Biochemist: How does a nanobody grip a helical surface that is crowded with acidic side chains yet also carries arginines and a hydrophobic isoleucine? That is the problem posed by this DUF5615 domain-containing protein from the PVC group of bacteria.

The target sequence is MRFIIHGTTASPAIAEALLRHGHKVVSAEEAKIAPDGLPIEFFAACHKAQVDVLTTDAEMADAPFQTPVKFDRSLVFLQLAGGDIEQDDAVDRLFERYKRLTPGRMYTVTETRVKIRQLPGQS

The starting nanobody is EVQLVESGGGLVQAGESLRLSCAASGSNFTYYSMGWYRQPPGKQREGVAAIKSDGRRRYAESVKGRFAISKANAKNTVYLQMNSLRPEDTAVYYCKVRRFDSHYWGQGTQVTVSS

A model of the two together, with the target as the first chain:
């Protein structure tokens, strides 16, 4: 899977863990994502680039539920209070359980659990 | 039943060293991720160091170069060597082991570093 990593608290450990699980990391430049856009513009750009999203930002993770946007990929929200140790472990826990993520779903990874929620349907 | 017993905590002066041990029983821990977490007074618990089942090690930035994690597979024991201790390292230190969705915590051991 090809992931964009989002969030000011995102550790470099996330990218390392994604690569270790056989995934790729895509830069914002490669995906043609403006650095100062609205969350819905971010998800629309990710849809156009056909990349999956991993974010540490609760507001970004919530955006598809607040405003309609075309985004048919998967969304990962690392809902954690910690840094490198916790974020590395969270990526490991997700991909130990699911080798591939299902499009149209949001995966919330807490310190102990992985929760799954359907993203809003495409209109 | 998985049981974790921490030892090696105590009161020390700044600049001194301590070695924490965590003896794990009730399973074969070859395939577990093992690590140390700490809870400073009035703060949230935070990760300190981890050793993955494949031997990869990770450290919190605040302890890099001062702390070293290791394990003795034959003894099912994980260690934390803490050198150049600072007052801000004062916390309850917890051993944790994890495999898949199974998470096990020790009772915690107090480390107090006086200036």
């Amino acid at each position: 899977m090809r992931f964009i990593i989002h969030g000011t608290t995102a550790s470099p450990a996330i990218a390392e863990a994604l690569l270790r699980h056989g995934h790729k990391v895509v830069s914002a430049e490669e995906a043609k994502i403006a650095p100062d856009g609205l969350p819905i513009e971010f998800f629309a750009a990710c849809h156009k680039a056909q990349v999956d999203v991993l974010t540490t930002d609760a507001e970004m993770a919530d955006a598809p539920f607040q405003t309609p946007v075309k985004f048919d990929r998967s969304l990962v929200f690392l809902q954690l209070a910690g840094g490198d140790i916790e974020q590395d472990d969270a990526v490991d826990r997700l991909f130990e359980r699911y080798k591939r993520l299902t499009p149209g779903r949001m995966y919330t990874v807490t310190e102990t659990r992985v929760k799954i929620r359907q993203l809003p349907g495409q209109s | 039943e998985v049981q974790l017993v921490e030892s090696g905590g105590g009161l020390v002066q700044a600049g001194e060293s301590l070695r924490l041990s965590c003896a794990a029983s009730g399973s074969n821990f070859t395939y577990y991720s093992m690590g140390w977490y700490r809870q400073p007074p009035g703060k949230q618990r935070e990760g300190v160091a981890a050793i993955k089942s494949d031997g990869r090690r990770r450290y919190a930035e605040s302890v890099k170069g001062r702390f070293a994690i290791s394990k003795a597979n034959a003894k099912n024991t994980v260690y934390l060597q803490m050198n150049s201790l600072r007052p801000e390292d004062t916390a309850v230190y917890y051993c944790k082991v994890r495999r898949f969705d199974s998470h096990y915590w020790g009772q915690g051991t107090q480390v107090t570093v006086s200036s």

Structural biologist: Every structure and outcome here is a computed prediction, untested by experiment. Numbering runs sequentially along each chain, without an antibody scheme. At the start, the binder's K52, R58 and R98 form salt bridges with target acids, while its framework residue Y37 rests against target I85 and E86. Each variant is compared with the working design, the best so far.

Biochemist: What happens with K to Y at position 52, in the binder's CDR2?

Structural biologist: It is a poorer predicted binder. Lysine forms salt bridges with target D88, D89 and D92, whereas tyrosine only hydrogen-bonds to and lies against D88. Binder Y37 also loses target I85. In this background, the acidic cluster probably misses the positive charge.

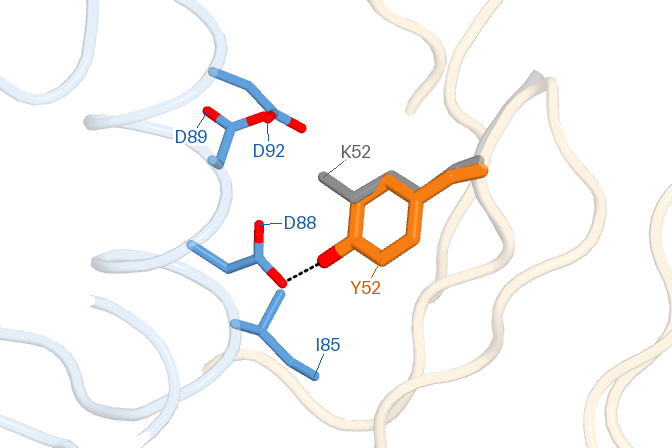
K to Y at position 52 near target D88, D89 and D92, with the old side chain gray, the new one orange and target residues blue. Here and below, any dashes link polar atoms that lie close in one sampled model; some don't hold up in repeat predictions, and the text doesn't count them.

Biochemist: What about Y to E at position 59 in CDR2, with K to R at 96 and R to K at 98 in CDR3?

Structural biologist: That variant is a much poorer predicted binder, with no reliable docking arrangement. Binder Y59 and K96 only graze the target beforehand, but R98 pairs with target D89 and E96. Lysine may not reproduce those pairings, and the added glutamate may be repelled by nearby acids. The edits cannot be judged separately.

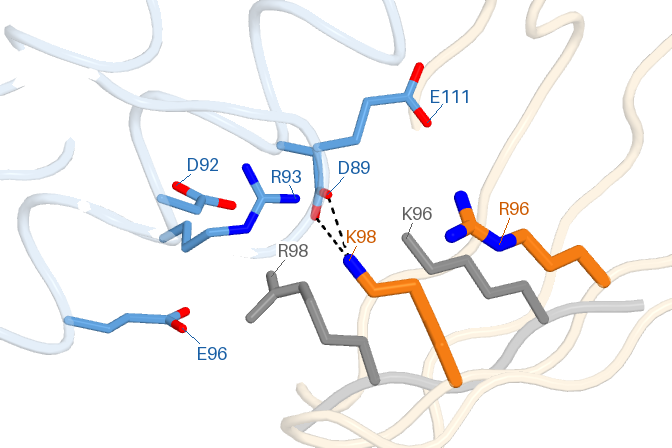
R to K at position 98 and K to R at 96, with target D89, R93 and E96.

Biochemist: And H to T at position 103, in CDR3?

Structural biologist: The result is a poorer predicted binder. Histidine rests on target T112 and hydrogen-bonds to its backbone, while threonine, perhaps too short, makes no lasting contact. A new salt bridge from binder K96 to target D89 does not compensate.

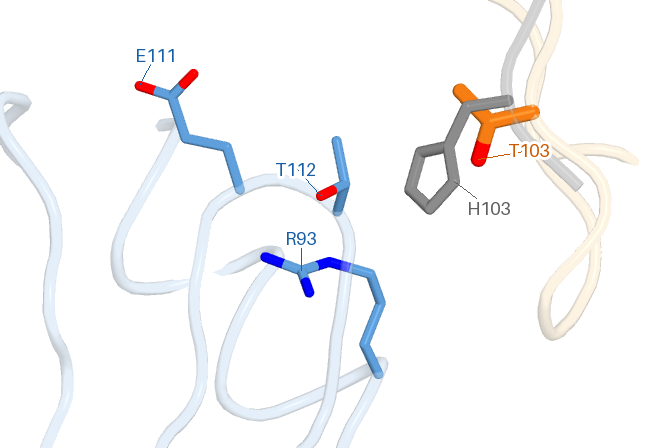
H to T at position 103, beside target T112.

Biochemist: How does CDR2 take A to G at position 50 with R to H at 58?

Structural biologist: Together they give a much poorer predicted binder, and no dependable complex emerges. Glycine removes the methyl that touches target I85, and histidine, shorter and mostly neutral, is unlikely to preserve arginine's salt bridges to target E16 and D88. Either could matter.

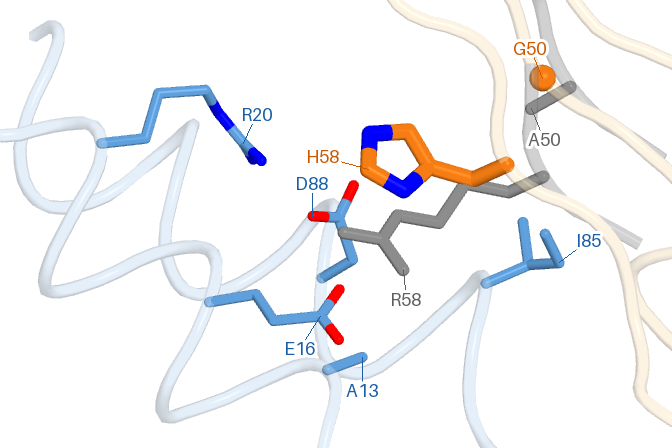
R to H at position 58 and A to G at 50, with target E16, I85 and D88.

Biochemist: What does R to I at position 56, also in CDR2, do?

Structural biologist: It makes a better predicted binder and becomes the working design. The old arginine lies against target R20, positive beside positive. Isoleucine keeps the contact without the charge, which plausibly relieves repulsion, although binder K52 now sits near R20. Framework E61 also gains a backbone hydrogen bond with target D84.

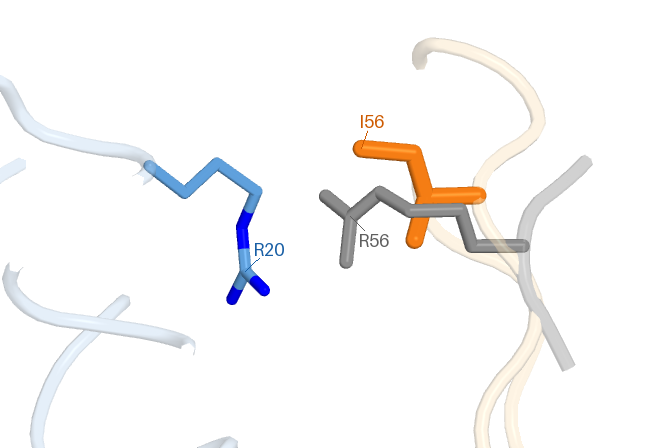
R to I at position 56, beside target R20.

Biochemist: With I56 in place, what about K to T at position 52?

Structural biologist: This is a much poorer predicted binder. The salt bridges to target D88 and D92 vanish, threonine only brushes D88 and R20, and binder I56 comes away from R20. Again, the acids appear to be left without a partner.

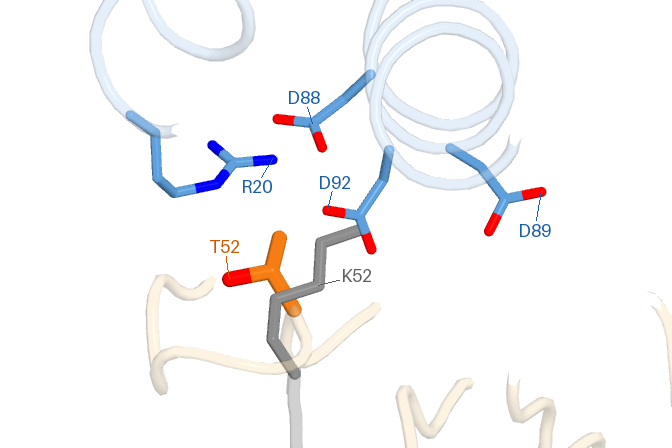
K to T at position 52, with target R20, D88 and D92.

Biochemist: How about K to R at position 96 with D to S at 101, both in CDR3?

Structural biologist: The pair yields a poorer predicted binder. Arginine turns a glancing contact with target D89 into a salt bridge, but approaches the like-charged R93. Serine gives up the salt bridge from binder D101 to target R97. Contacts shift elsewhere too, with binder I56 and E61 losing their holds on target R20 and D84, so the cause is unclear.

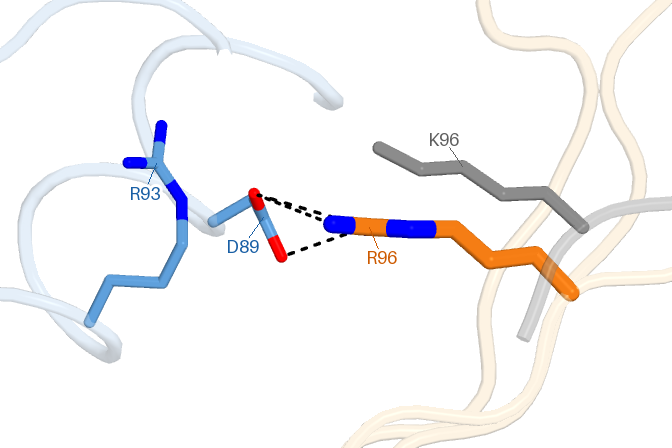
K to R at position 96, with target D89 and R93.

Biochemist: And H to Y at position 103?

Structural biologist: Tyrosine makes a poorer predicted binder. It still lies against target T112 but lacks histidine's hydrogen bond to the backbone, and binder I56 loses target R20. Threonine lacks that bond too, suggesting it helps in this background.

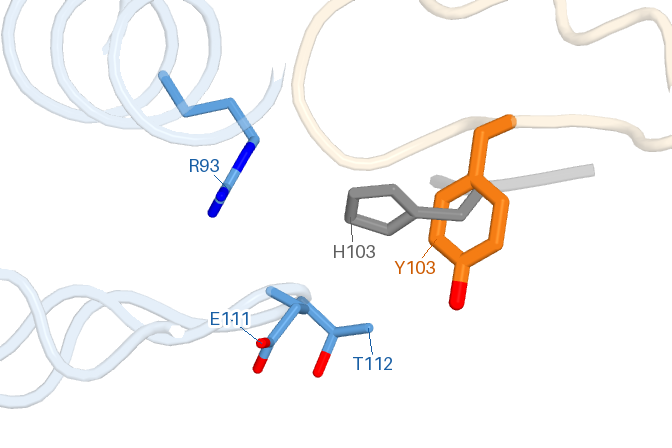
H to Y at position 103, beside target T112.

Biochemist: What comes of R to I at position 58 with D to L at 101?

Structural biologist: A much poorer predicted binder. Isoleucine nestles against target I85 and D88, but the salt bridges to E16 and D88 go, as does the one from binder position 101 to target R97. Binder H103 also leaves target T112. The combined loss of polar contacts may outweigh the new packing.

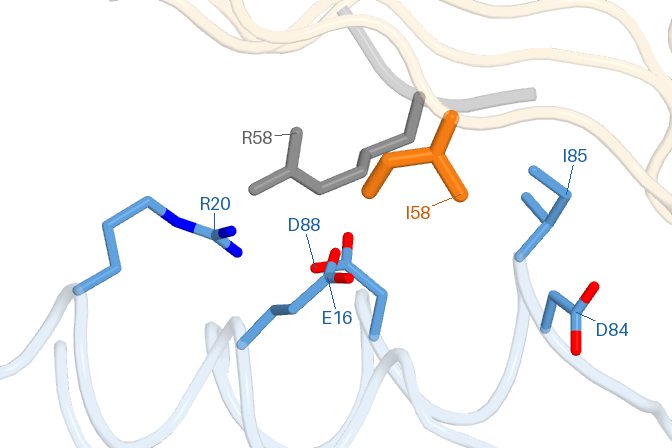
R to I at position 58, with target E16, I85 and D88.

Biochemist: What about K to R at position 52?

Structural biologist: It is a much poorer predicted binder, despite the conserved charge. Arginine keeps the salt bridge to target D92, loses D88 and presses against the positive R20. Binder I56 and E61 lose their contacts with target R20 and D84. Where the charge lands seems to matter.

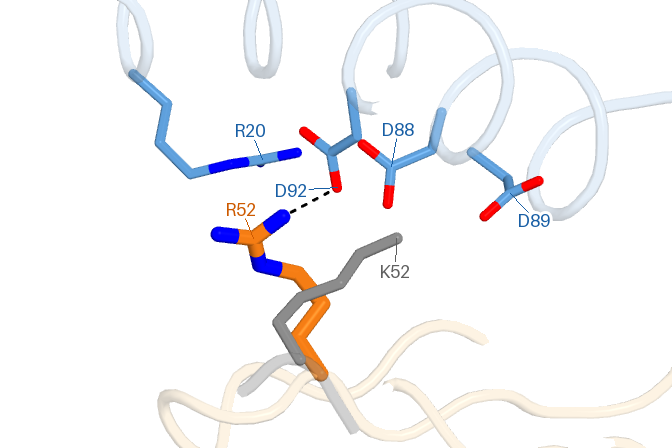
K to R at position 52, with target R20, D88 and D92.

Biochemist: And S to R at position 33, in CDR1, with R to V at 58?

Structural biologist: This variant is a better predicted binder, and both edits carry forward. Serine has no stable contact, but arginine reaches target D88, D89 and D92 with salt bridges and hydrogen-bonds to the backbone of I85. Valine gives up the salt bridges to target E16 and D88, fits against I85 and D88, and removes a positive charge near R20. The new arginine may free position 58 for a hydrophobic role, though neither edit appears alone.

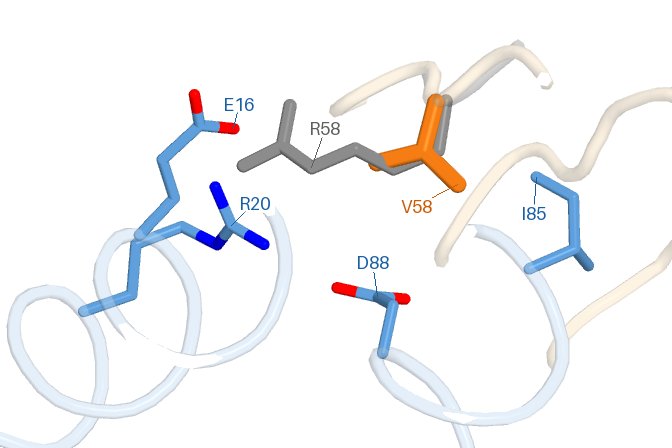
R to V at position 58, with target E16, R20, I85 and D88.

Biochemist: What of K to Y at position 52, S to P at 53 and I to S at 56, all in CDR2?

Structural biologist: They make a better predicted binder and form the new working design. Tyrosine trades lysine's salt bridges for hydrogen bonds to target R20 and D88, packing against both and D92. Position 53 stays out of steady contact, and serine only skims R20, where isoleucine rested.

Binder R98 takes up a salt bridge to target D92 as R33 releases it, and F100 gains a backbone hydrogen bond with target E96, while H103 loses its bond to target T112. Tyrosine may suit position 52 now because R33 supplies the charge it removes, but the accompanying edits could also contribute.

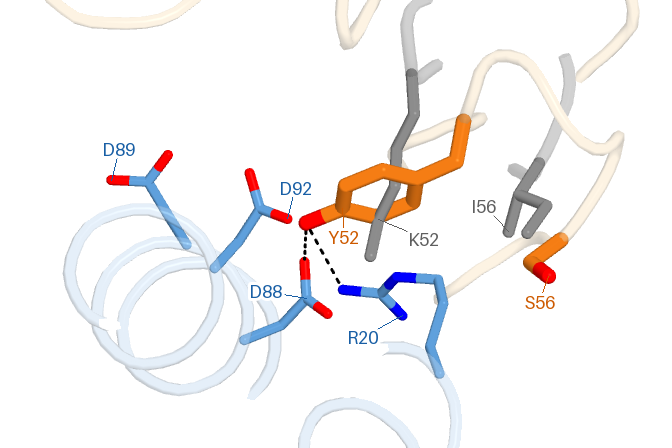
K to Y at position 52 and I to S at 56, with target R20, D88 and D92.

Biochemist: How does R to T at position 99, in CDR3, fare?

Structural biologist: It gives a poorer predicted binder. Arginine only grazes target E96, and threonine has no steady contact, yet neighbouring binder F100 loses both its packing and its backbone hydrogen bond with E96. R99 may help position the loop.

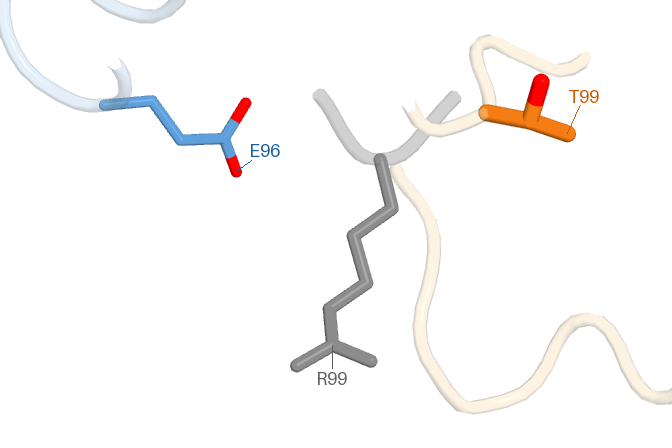
R to T at position 99, near target E96.

Biochemist: And Y to V at position 52 with F to M at 100, in CDR3?

Structural biologist: That is a comparable predicted binder, so the working design stays. Valine touches target R20 but loses tyrosine's hydrogen bonds. Methionine keeps the backbone bond with target E96 without the ring's packing. Binder R33 takes over target D92 from R98 and settles against D88, perhaps cushioning the losses.

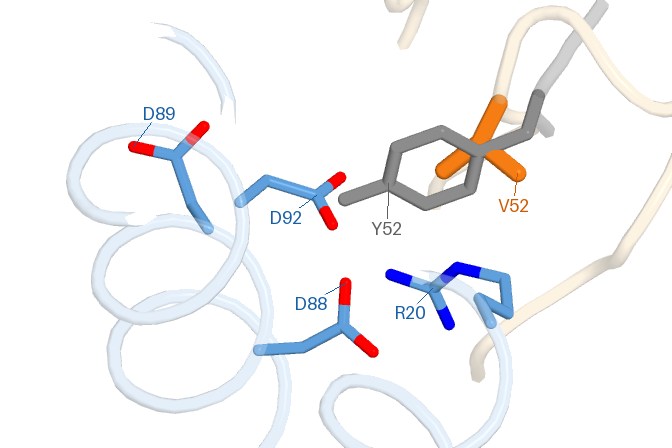
Y to V at position 52, with target R20, D88 and D92.

Biochemist: What about A to L at position 50?

Structural biologist: Leucine makes a much poorer predicted binder. It packs against target I85, which alanine by now only brushes, but binder R33 loses its hydrogen bond to the I85 backbone and its salt bridge to D88. Binder E61 also sits near the like-charged target D84. The extra bulk probably disturbs the surrounding fit.

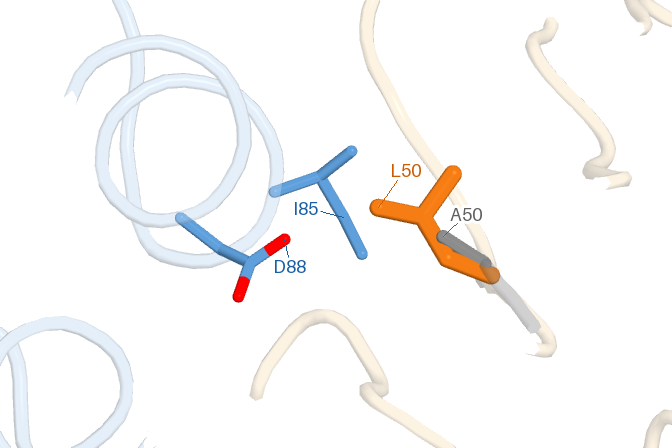
A to L at position 50, with target I85 and D88.

Biochemist: And R to A at position 99 with F to K at 100?

Structural biologist: The outcome is a poorer predicted binder. Alanine loses arginine's light touch on target E96. Lysine, despite its complementary charge, only skims E96, without phenylalanine's packing or backbone hydrogen bond. Replacing R99 alone also breaks that bond, so lysine need not be responsible.

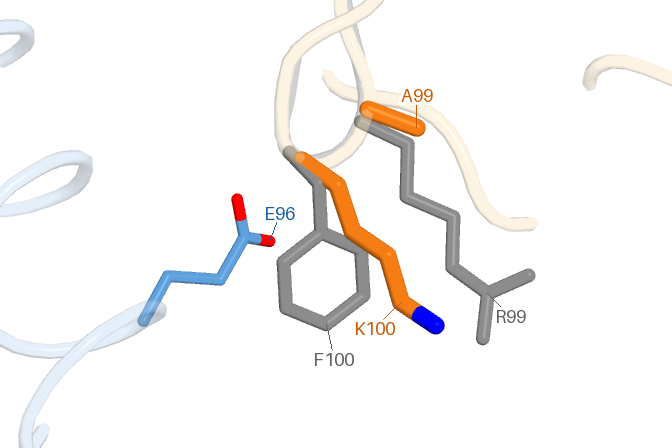
F to K at position 100 and R to A at 99, near target E96.

Biochemist: What does F to L at position 100 do by itself?

Structural biologist: It is an equivalent predicted binder, and the working design keeps phenylalanine. Leucine preserves both the packing and the backbone hydrogen bond with target E96, so an aromatic ring seems unnecessary.

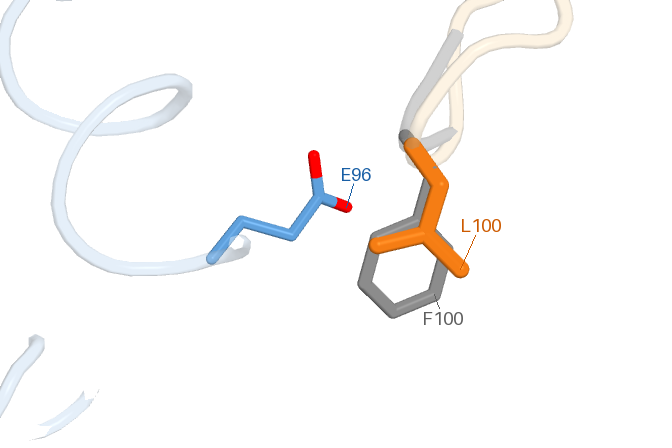
F to L at position 100, beside target E96.

Biochemist: How about S to T at position 56 with R to G at 98?

Structural biologist: This is a much poorer predicted binder. Threonine makes firmer contact with target R20 than serine does, but glycine abandons the salt bridges to target D89, D92 and E96 and the packing on R93. Binder F100 loses its backbone bond with E96 too. Removing arginine is the likelier cause, though it is not isolated.

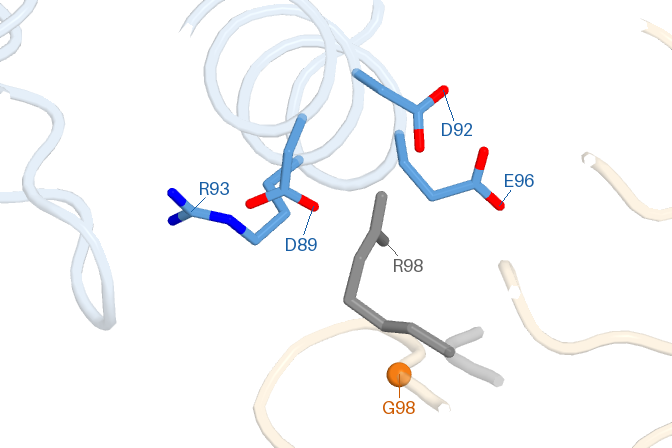
R to G at position 98, with target D89, D92, R93 and E96.

Biochemist: Which design comes out best overall?

Structural biologist: The working design with R33, Y52, P53, S56 and V58. It is a much better predicted binder than the start, with a confidently modelled interface.

Its sequence is EVQLVESGGGLVQAGESLRLSCAASGSNFTYYRMGWYRQPPGKQREGVAAIYPDGSRVYAESVKGRFAISKANAKNTVYLQMNSLRPEDTAVYYCKVRRFDSHYWGQGTQVTVSS

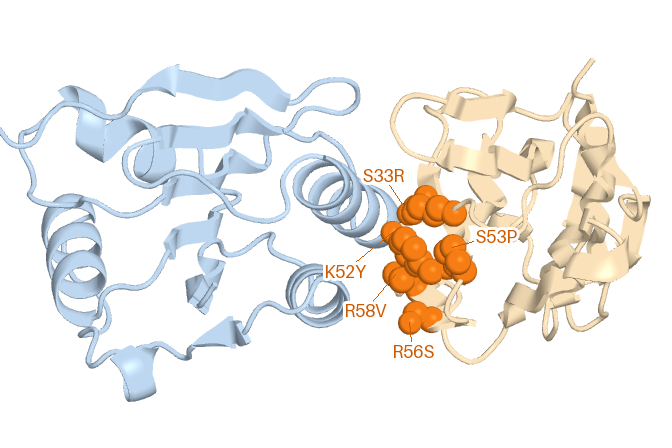
The final complex, with the target pale blue, the binder pale orange and side chains that differ from the start as orange spheres.

Biochemist: So what does this target want from a binder?

Structural biologist: The predictions favor well-placed arginines at binder positions 33 and 98, covering target D88, D89, D92 and E96. With those present, position 52 can be neutral, and tyrosine there links target R20 and D88. Binder Y37 and V58 pack around target I85, while G47 and E61 make backbone hydrogen bonds with target E86 and D84. Position 100 accepts phenylalanine or leucine against target E96, apparently supported by binder R99.

The predictions also favor keeping position 50 small and position 56 uncharged. They argue against crowding target R20 with arginine, forcing bulk against target I85, or removing a partner of the acidic cluster when no other side chain takes its place.